# Fitting an antibody to an acidic, partly hydrophobic surface

How can an antibody cover exposed hydrophobic side chains while satisfying the carboxylates and backbone groups around them? That is the problem posed by this site on a nuclear transport factor 2 family protein from Weeksellaceae, where helices, a strand and acidic loops lie side by side.

Target sequence: MTEIDLTGIQKIVETATKFLEELKEFAPFGLIFKNGEWIDLATYDDSMDSDKMKSFLIETIVKDFEHETTKFGAVCVNATIKNVGDVIIIYNTSNGKDWYELVYKYEIRGNSVDIIMKNVKY

Starting antibody Fv: VH: QVQLVQSGAEVKKPGSSVKVSCKASGYYFALFGISWVRQAPGQGLEYLGYINVLKDEANYNDKFKGRVTITADKSTSTAYMELSSLRSEDTAVYYCARRFRQGGPIIIDVWGQGTMVTVSS VL: DVVMTQSPLSLPVTLGQPASISCRSSQSLVKSNGNNYLYWFQQRPGQSPRRLIYKASNRISGVPDRFSGSGSGTDFTLKISRVEAEDVGVYYCMQAIQDLLTFGQGTKLEIK

A model of the two together, with the target as the first chain:
Amino acid sequence: MTEIDLTGIQKIVETATKFLEELKEFAPFGLIFKNGEWIDLATYDDSMDSDKMKSFLIETIVKDFEHETTKFGAVCVNATIKNVGDVIIIYNTSNGKDWYELVYKYEIRGNSVDIIMKNVKY
Amino acid sequence: QVQLVQSGAEVKKPGSSVKVSCKASGYYFALFGISWVRQAPGQGLEYLGYINVLKDEANYNDKFKGRVTITADKSTSTAYMELSSLRSEDTAVYYCARRFRQGGPIIIDVWGQGTMVTVSS
Amino acid sequence: DVVMTQSPLSLPVTLGQPASISCRSSQSLVKSNGNNYLYWFQQRPGQSPRRLIYKASNRISGVPDRFSGSGSGTDFTLKISRVEAEDVGVYYCMQAIQDLLTFGQGTKLEIK
Repeated sequence: MTEIDLTGIQKIVETATKFLEELKEFAPFGLIFKNGEWIDLATYDDSMDSDKMKSFLIETIVKDFEHETTKFGAVCVNATIKNVGDVIIIYNTSNGKDWYELVYKYEIRGNSVDIIMKNVKY
Repeated sequence: QVQLVQSGAEVKKPGSSVKVSCKASGYYFALFGISWVRQAPGQGLEYLGYINVLKDEANYNDKFKGRVTITADKSTSTAYMELSSLRSEDTAVYYCARRFRQGGPIIIDVWGQGTMVTVSS
Repeated sequence: DVVMTQSPLSLPVTLGQPASISCRSSQSLVKSNGNNYLYWFQQRPGQSPRRLIYKASNRISGVPDRFSGSGSGTDFTLKISRVEAEDVGVYYCMQAIQDLLTFGQGTKLEIK
């Protein structure tokens, strides 16, 4: 895992946490590192459910890696896993082909969000 | 960093048209929307309409009677708002703002710096 | 169209004193999920608007805790517990229950 990968995961978790603090929820969104810049992705399509949004963002990132200027991509989703609870799931890639999953358990405490367990196995 | 940078101020005659540009950076432009809002001097904010860039579909406030056209160019990450048949009451600062959803209501979060359009004879 | 009405339109306040701004909508802003699709924005002199409050009562990150939003349905309130010099500007409510958004007229907050 490169320094870019670690930075990207930190950034997407911070963004998800901010959404949870401000909005108490979030729809799937993404992040890429391209040409030395961090670039946000989200979809504005009211007709997509969360599974479609996730798939569409992953597909968009895979296509973007064809340009060889992208070094990191990730898609973050909000989910509830049986016997684990509320989680942030981070689907991430450094090459657009090999995708990995990180699962972070969180709790909302008033206007703050705590990441209480990282790298949950389920 | 998400940023919206608009074209410079314009002075126009009544009956003419103006086209304001809004260049986006720091996010995946094609996946978001762009809203357009104006503010006449000393007055409040007025919503003109928006574009869903992904679907290339725009929706407009009926108050403008078909005088406003909103478009986007994915290749340049730039949105445009064109207002035709200009009148003196169209004198205003015109803003673009990023538009999207996060599982709830519409969000407009990042605003451009604004473009002053002055309509005078 | 959903009409948003703010009161007062001009609000002179002494530094350190509370301020209260009212916003009424012509239609209910409550969705079936119980959420109120009402926003508050602040526009400081010479600046673009910025978000303050999301879904009637949720403070945006970085907004001081002296700002609070309340209300439901058609009646909403923005409160500033103790006004500071940096709070000078115009405050707008906005409905997001429709795709075409509407703003209140704005409330100009000034220091006496």

All structures here, and all verdicts on whether a mutation helps, harms or leaves binding alone, are computed rather than measured. Binder residues are marked VH or VL and numbered sequentially along each chain. Each variant is compared with the baseline, the best design up to that point.

## CDR-H1 and the patch around target Leu41

What happens when VH L31Q + VH L54Y + VL D99S changes CDR-H1, CDR-H2 and CDR-L3 together?

Result: The variant ranks far worse and is dropped. In the baseline, VH Leu31 rests against target Leu41, Ala42 and Phe56, VH Leu54 also meets that phenylalanine, and VL Asp99 lies near the like charge of target Asp46. The variant has no reliable modelled position on the target. A polar glutamine and a bulkier tyrosine may disturb the hydrophobic patch more than removing the repulsion can repay, but the effects cannot be separated.

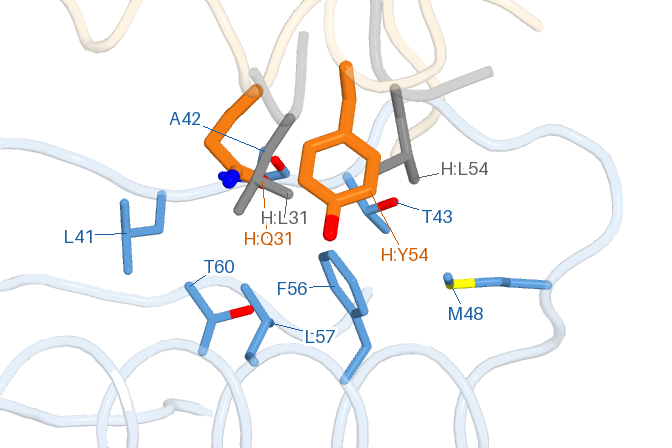
VH L31Q + VH L54Y near target Leu41, Ala42 and Phe56, with old side chains in gray, new ones in orange and target residues in blue. Dashes in these pictures mark polar contacts in a single prediction; some don't hold up in repeat predictions, and the text doesn't count them.

How does VH Y28N, an amide in place of a CDR-H1 ring, fare?

Result: It ranks far worse, so the tyrosine stays. VH Tyr28 lies against target Ile32, Leu41 and Thr60, while its backbone hydrogen-bonds to that of target Asp40. With asparagine, the docking becomes uncertain. Asparagine could make the same backbone bond, which suggests that the missing ring is the problem.

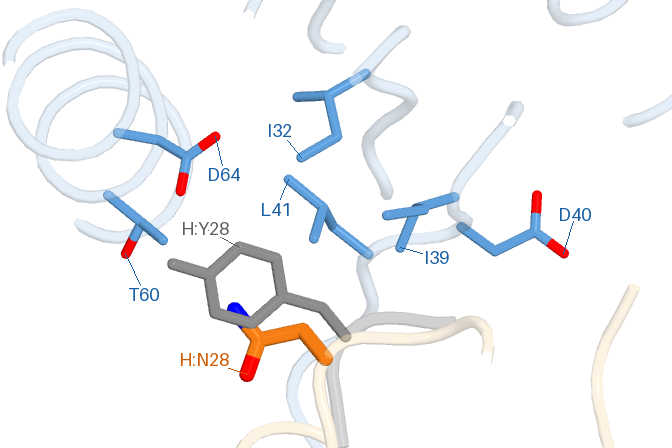
VH Y28N beside target Ile32, Asp40, Leu41 and Thr60.

What does VH L31F do in the same loop?

Result: This too ranks far worse, and the starting design remains the baseline. Besides its hydrophobic contacts, VH Leu31 pairs its backbone with that of target Tyr44. No dependable complex emerges with phenylalanine. Hydrophobicity alone seems insufficient here, perhaps because a rigid ring cannot fit the space that a branched leucine fills.

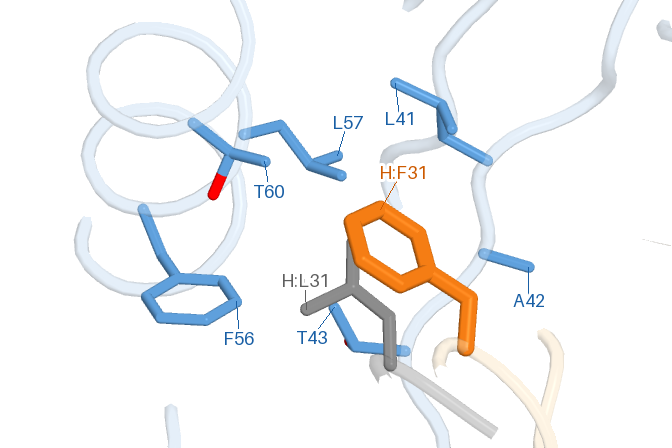
VH L31F with target Leu41, Ala42, Phe56 and Leu57.

## CDR-L1 and the CDR-H3 tip

What follows from VL N33D, which adds a negative charge to CDR-L1?

Result: The variant ranks better and becomes the baseline. Neither the asparagine nor the aspartate keeps a lasting contact with the target, so the contacts do not explain the gain.

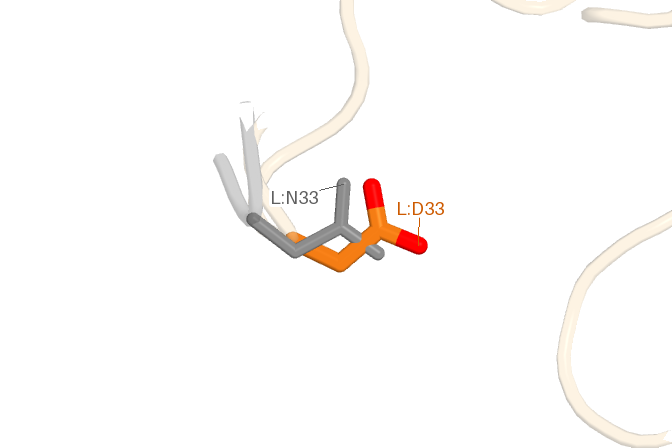
VL N33D, with no target residue near enough to draw.

How does CDR-H3 respond to VH P105S?

Result: Serine ranks better and is carried forward. VH Pro105 only grazes target Leu23 and Glu25, whereas the serine settles against Leu23 at the end of a target helix. Removing proline's backbone constraint may let the loop fit more closely.

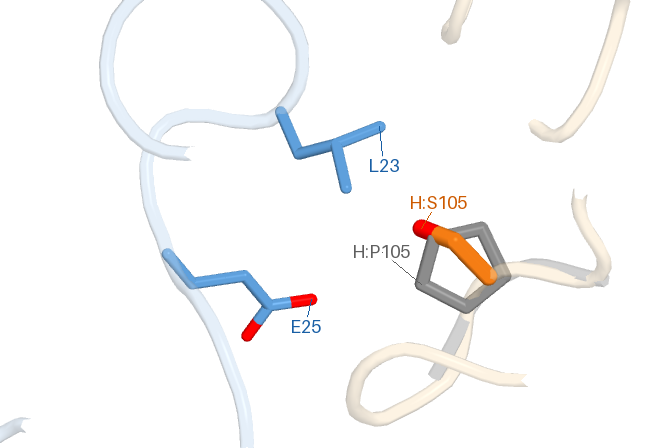
VH P105S next to target Leu23 and Glu25.

## CDR-H1 along the target strand

Where does VH Y28V, with its small branched side chain, rank?

Result: Far worse than the baseline, which is kept. VH Tyr28 now touches target Ile39 as well as Ile32, Leu41 and Thr60, while the valine variant cannot be placed with confidence. Valine is hydrophobic, but like asparagine it is probably too short to span this patch between strands and helix.

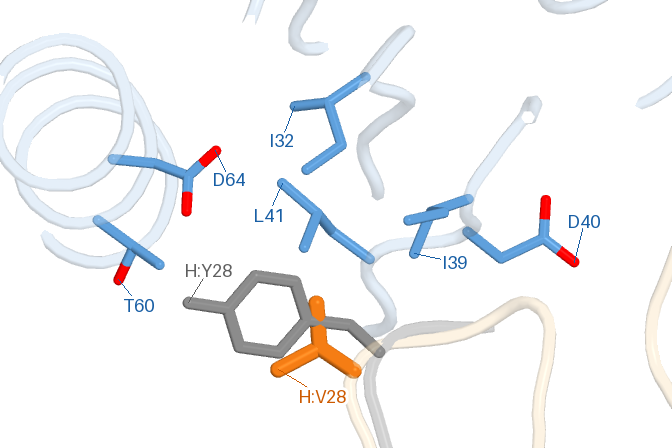
VH Y28V facing target Ile32, Ile39, Leu41 and Thr60.

What about VH G26E + VH I107F, in CDR-H1 and CDR-H3?

Result: The pair ranks far worse and is discarded. VH Gly26 brushes target Trp38, Ile39 and Asp40, and VH Ile107 lightly meets target Phe19 and Leu23. After mutation, the chains have no well-defined arrangement. Glutamate may be repelled by the acidic strand, or phenylalanine may crowd the helix. A light contact need not mean spare room.

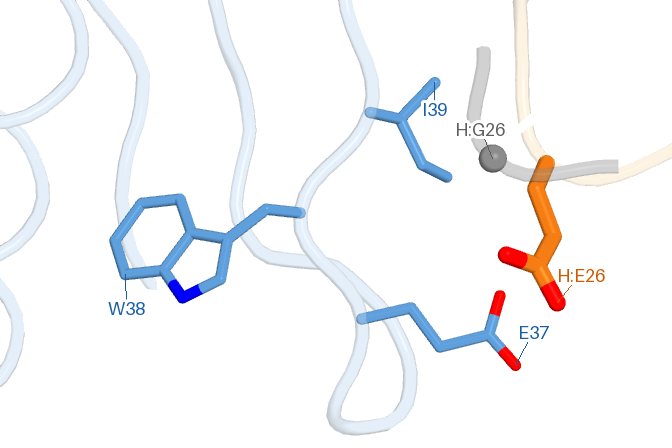
VH G26E beside target Glu37, Trp38 and Ile39.

How does VH Y28K + VH F32W + VH G103V, in the same two loops, compare?

Result: It ranks far worse, and none of the mutations is kept. In the baseline, VH Tyr28 covers its patch, VH Phe32 lies on target Asp40, Leu41 and Ala42, and VH Gly103 skims target Glu25 and Ala27. The variant's placement is too doubtful to read contacts from. Losing the tyrosine could be enough, given the earlier variants, though added bulk at the other positions may contribute.

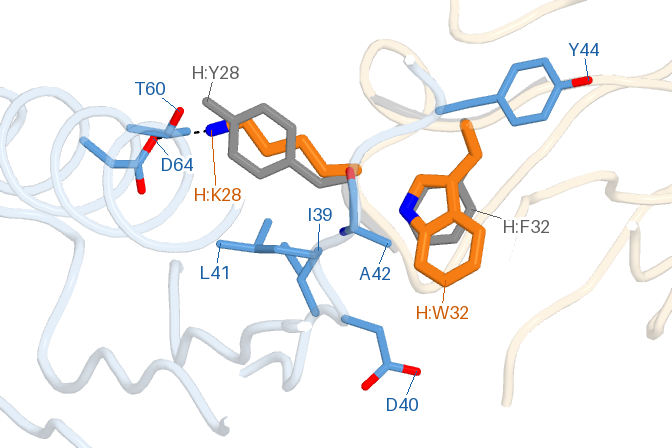
VH Y28K + VH F32W near target Ile39, Asp40, Leu41 and Ala42.

## The VH loops and the target loops

What is the effect of VH R101K + VH Q102N + VL S57T, conservative swaps in CDR-H3 and CDR-L2?

Result: Together they rank far worse, leaving the baseline unchanged. VH Arg101 forms a salt bridge with target Asp46, whereas the lysine here merely grazes target Thr43. VH Gln102 lies against target Phe19, Leu23, Phe26 and Ala27 and hydrogen-bonds to the Ala27 backbone. The shorter asparagine keeps all of this except Phe19. VL position 57 has no steady contact either way. The lost salt bridge or the lost aromatic contact could be responsible.

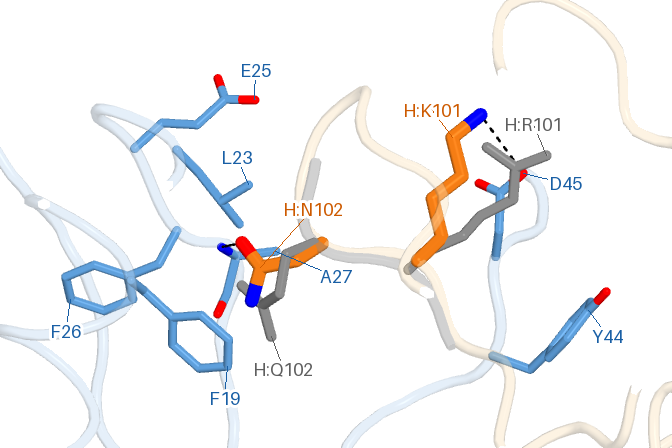
VH Q102N + VH R101K with target Phe19, Leu23, Phe26, Ala27 and Tyr44.

What does VH I34M, in CDR-H1, change?

Result: The variant ranks about the same and is not adopted. Neither side chain consistently touches the target, which fits a tolerated exchange of one hydrophobic residue for another.

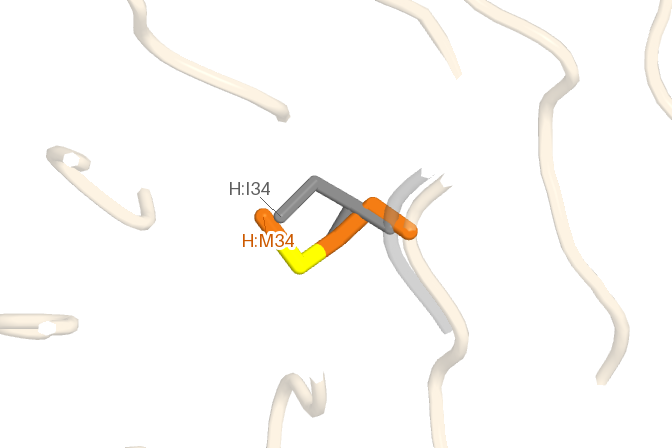
VH I34M, with no target residue within drawing distance.

What comes of VH L54Y + VH R101E + VH S105D, in CDR-H2 and CDR-H3?

Result: The combination ranks far worse and is set aside. In the baseline, VH Leu54 meets target Phe56, VH Arg101 pairs with target Asp46, and VH Ser105 touches target Leu23. The variant yields no trustworthy bound structure. Repulsion is a plausible cause, since the new carboxylates would lie near target Asp46 and Glu25, but the tyrosine's share is unknown.

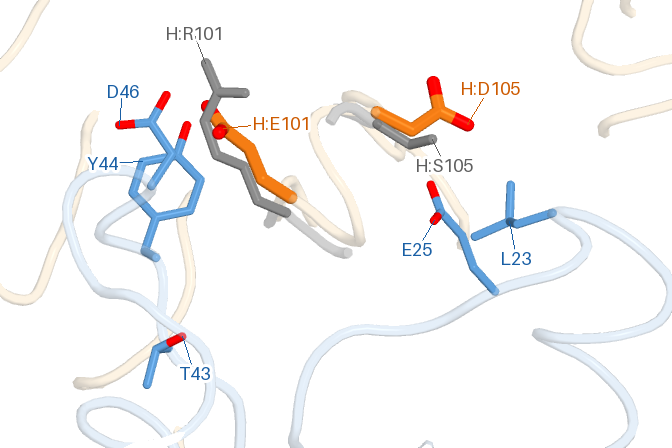
VH R101E + VH S105D near target Leu23, Glu25 and Asp46.

How does VH G33R, a long cationic side chain in CDR-H1, perform?

Result: Arginine ranks far worse, so glycine stays. VH Gly33 has only a glancing contact with target Tyr44, and arginine makes a fuller one. Elsewhere, however, VL Lys55 and VL Asn58 lose their hydrogen bonds to the backbones of target Leu23 and Glu22, respectively. The added bulk may shift the whole antibody, gaining a local contact at the expense of distant ones.

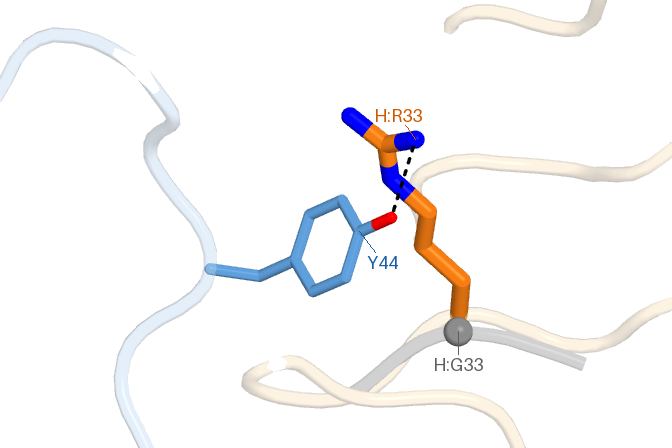
VH G33R beside target Tyr44.

## The contact surface and its surroundings

What happens with VH Y28W, which enlarges the aromatic ring?

Result: It ranks worse, though by less than the other replacements here, and tyrosine is retained. Tryptophan keeps the contacts with target Ile32, Leu41 and Thr60 and the backbone bond to Asp40, but exchanges target Ile39 for Asp64. An aromatic ring seems to preserve the binding mode, with tyrosine's shape the closer fit.

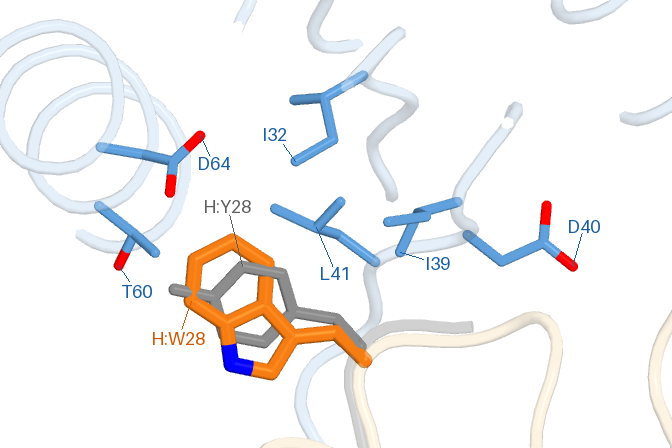
VH Y28W among target Ile32, Ile39, Leu41, Thr60 and Asp64.

How does VH R101K + VL S57T fare with VH Gln102 left in place?

Result: The pair ranks better and becomes the baseline. VH Lys101 keeps the salt bridge to target Asp46 and adds contact with target Tyr44, while VL Thr57 has no steady partner on the target. VH Asn52 gains a hydrogen bond to the target Tyr44 backbone, and VH Leu54 leaves target Phe56. Neither mutation can be credited alone. However, the earlier triple variant differs only by VH Q102N, which implicates the shortened amide in that setback, at least alongside these two mutations.

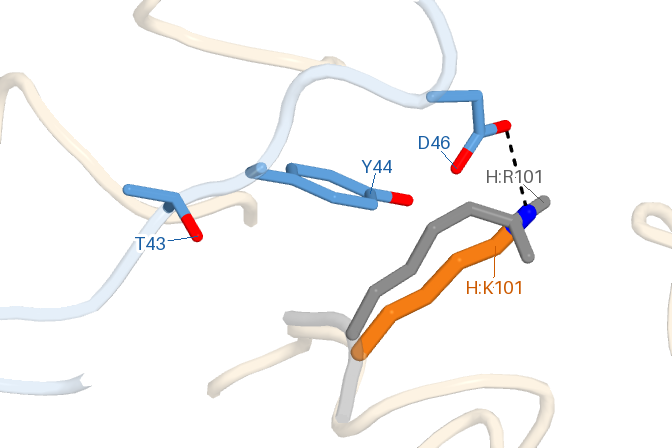
VH R101K with target Thr43, Tyr44 and Asp46.

What does VH I34M + VH A58T + VL I97V do, across CDR-H1, CDR-H2 and CDR-L3?

Result: This variant ranks better, and all three mutations are kept. None of the positions holds a steady target contact before or after, but VH Leu31 regains the backbone hydrogen bond to target Tyr44 seen in the starting design. An indirect adjustment of the loops is possible, though no single mutation can be assigned the gain.

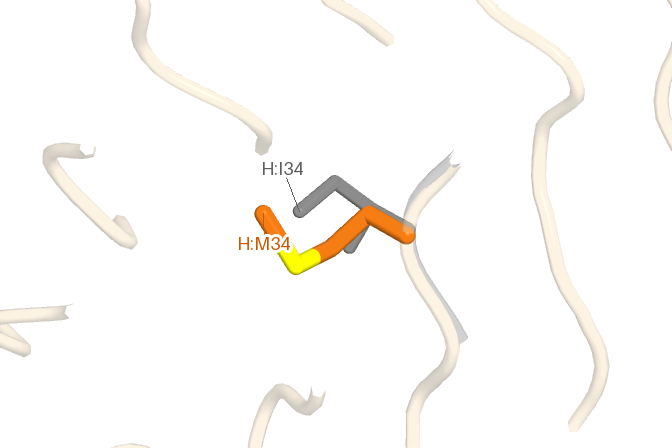
VH I34M, shown with no target residue in range.

## What this target wants

The best design carries VH I34M + A58T + R101K + P105S and VL N33D + S57T + I97V. It ranks far better than the start, and its interface is predicted with confidence.

Final sequence: VH: QVQLVQSGAEVKKPGSSVKVSCKASGYYFALFGMSWVRQAPGQGLEYLGYINVLKDETNYNDKFKGRVTITADKSTSTAYMELSSLRSEDTAVYYCARRFKQGGSIIIDVWGQGTMVTVSS VL: DVVMTQSPLSLPVTLGQPASISCRSSQSLVKSDGNNYLYWFQQRPGQSPRRLIYKATNRISGVPDRFSGSGSGTDFTLKISRVEAEDVGVYYCMQAVQDLLTFGQGTKLEIK

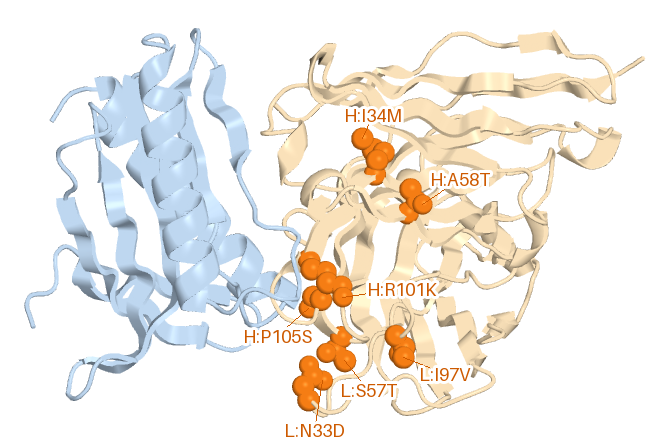
The final complex, with the target in pale blue, the binder in pale orange and side chains that differ from the start as orange spheres.

Along the target strand, the predictions favor closely fitted hydrophobic residues supported by backbone hydrogen bonds. Tyrosine at VH 28 and leucine at VH 31 outrank every replacement tried, and VH Phe32 extends their cover over target Leu41 and Ala42.

At the acidic loop, they favor positive charge and hydrogen-bonding groups. VH Lys55 pairs with target Asp45 and VH Lys101 with target Asp46, while VH Asn52 and VH Arg99 bond to target Tyr44.

Around the helix, they favor glutamine at VH 102, long enough to reach both target Phe19 and the Ala27 backbone, and serine at VH 105, which in the final model also hydrogen-bonds to target Glu25. VL Arg51 and VL Lys55, never varied, supply salt bridges to target Glu22 and Glu25.

Predicted binding suffers when VH 28 loses its ring, when VH 31 or VH 33 gains bulk, and in combinations that put new carboxylates beside the target's own. Modest mutations outside the contact surface are worth trying, since some rank better without touching the target.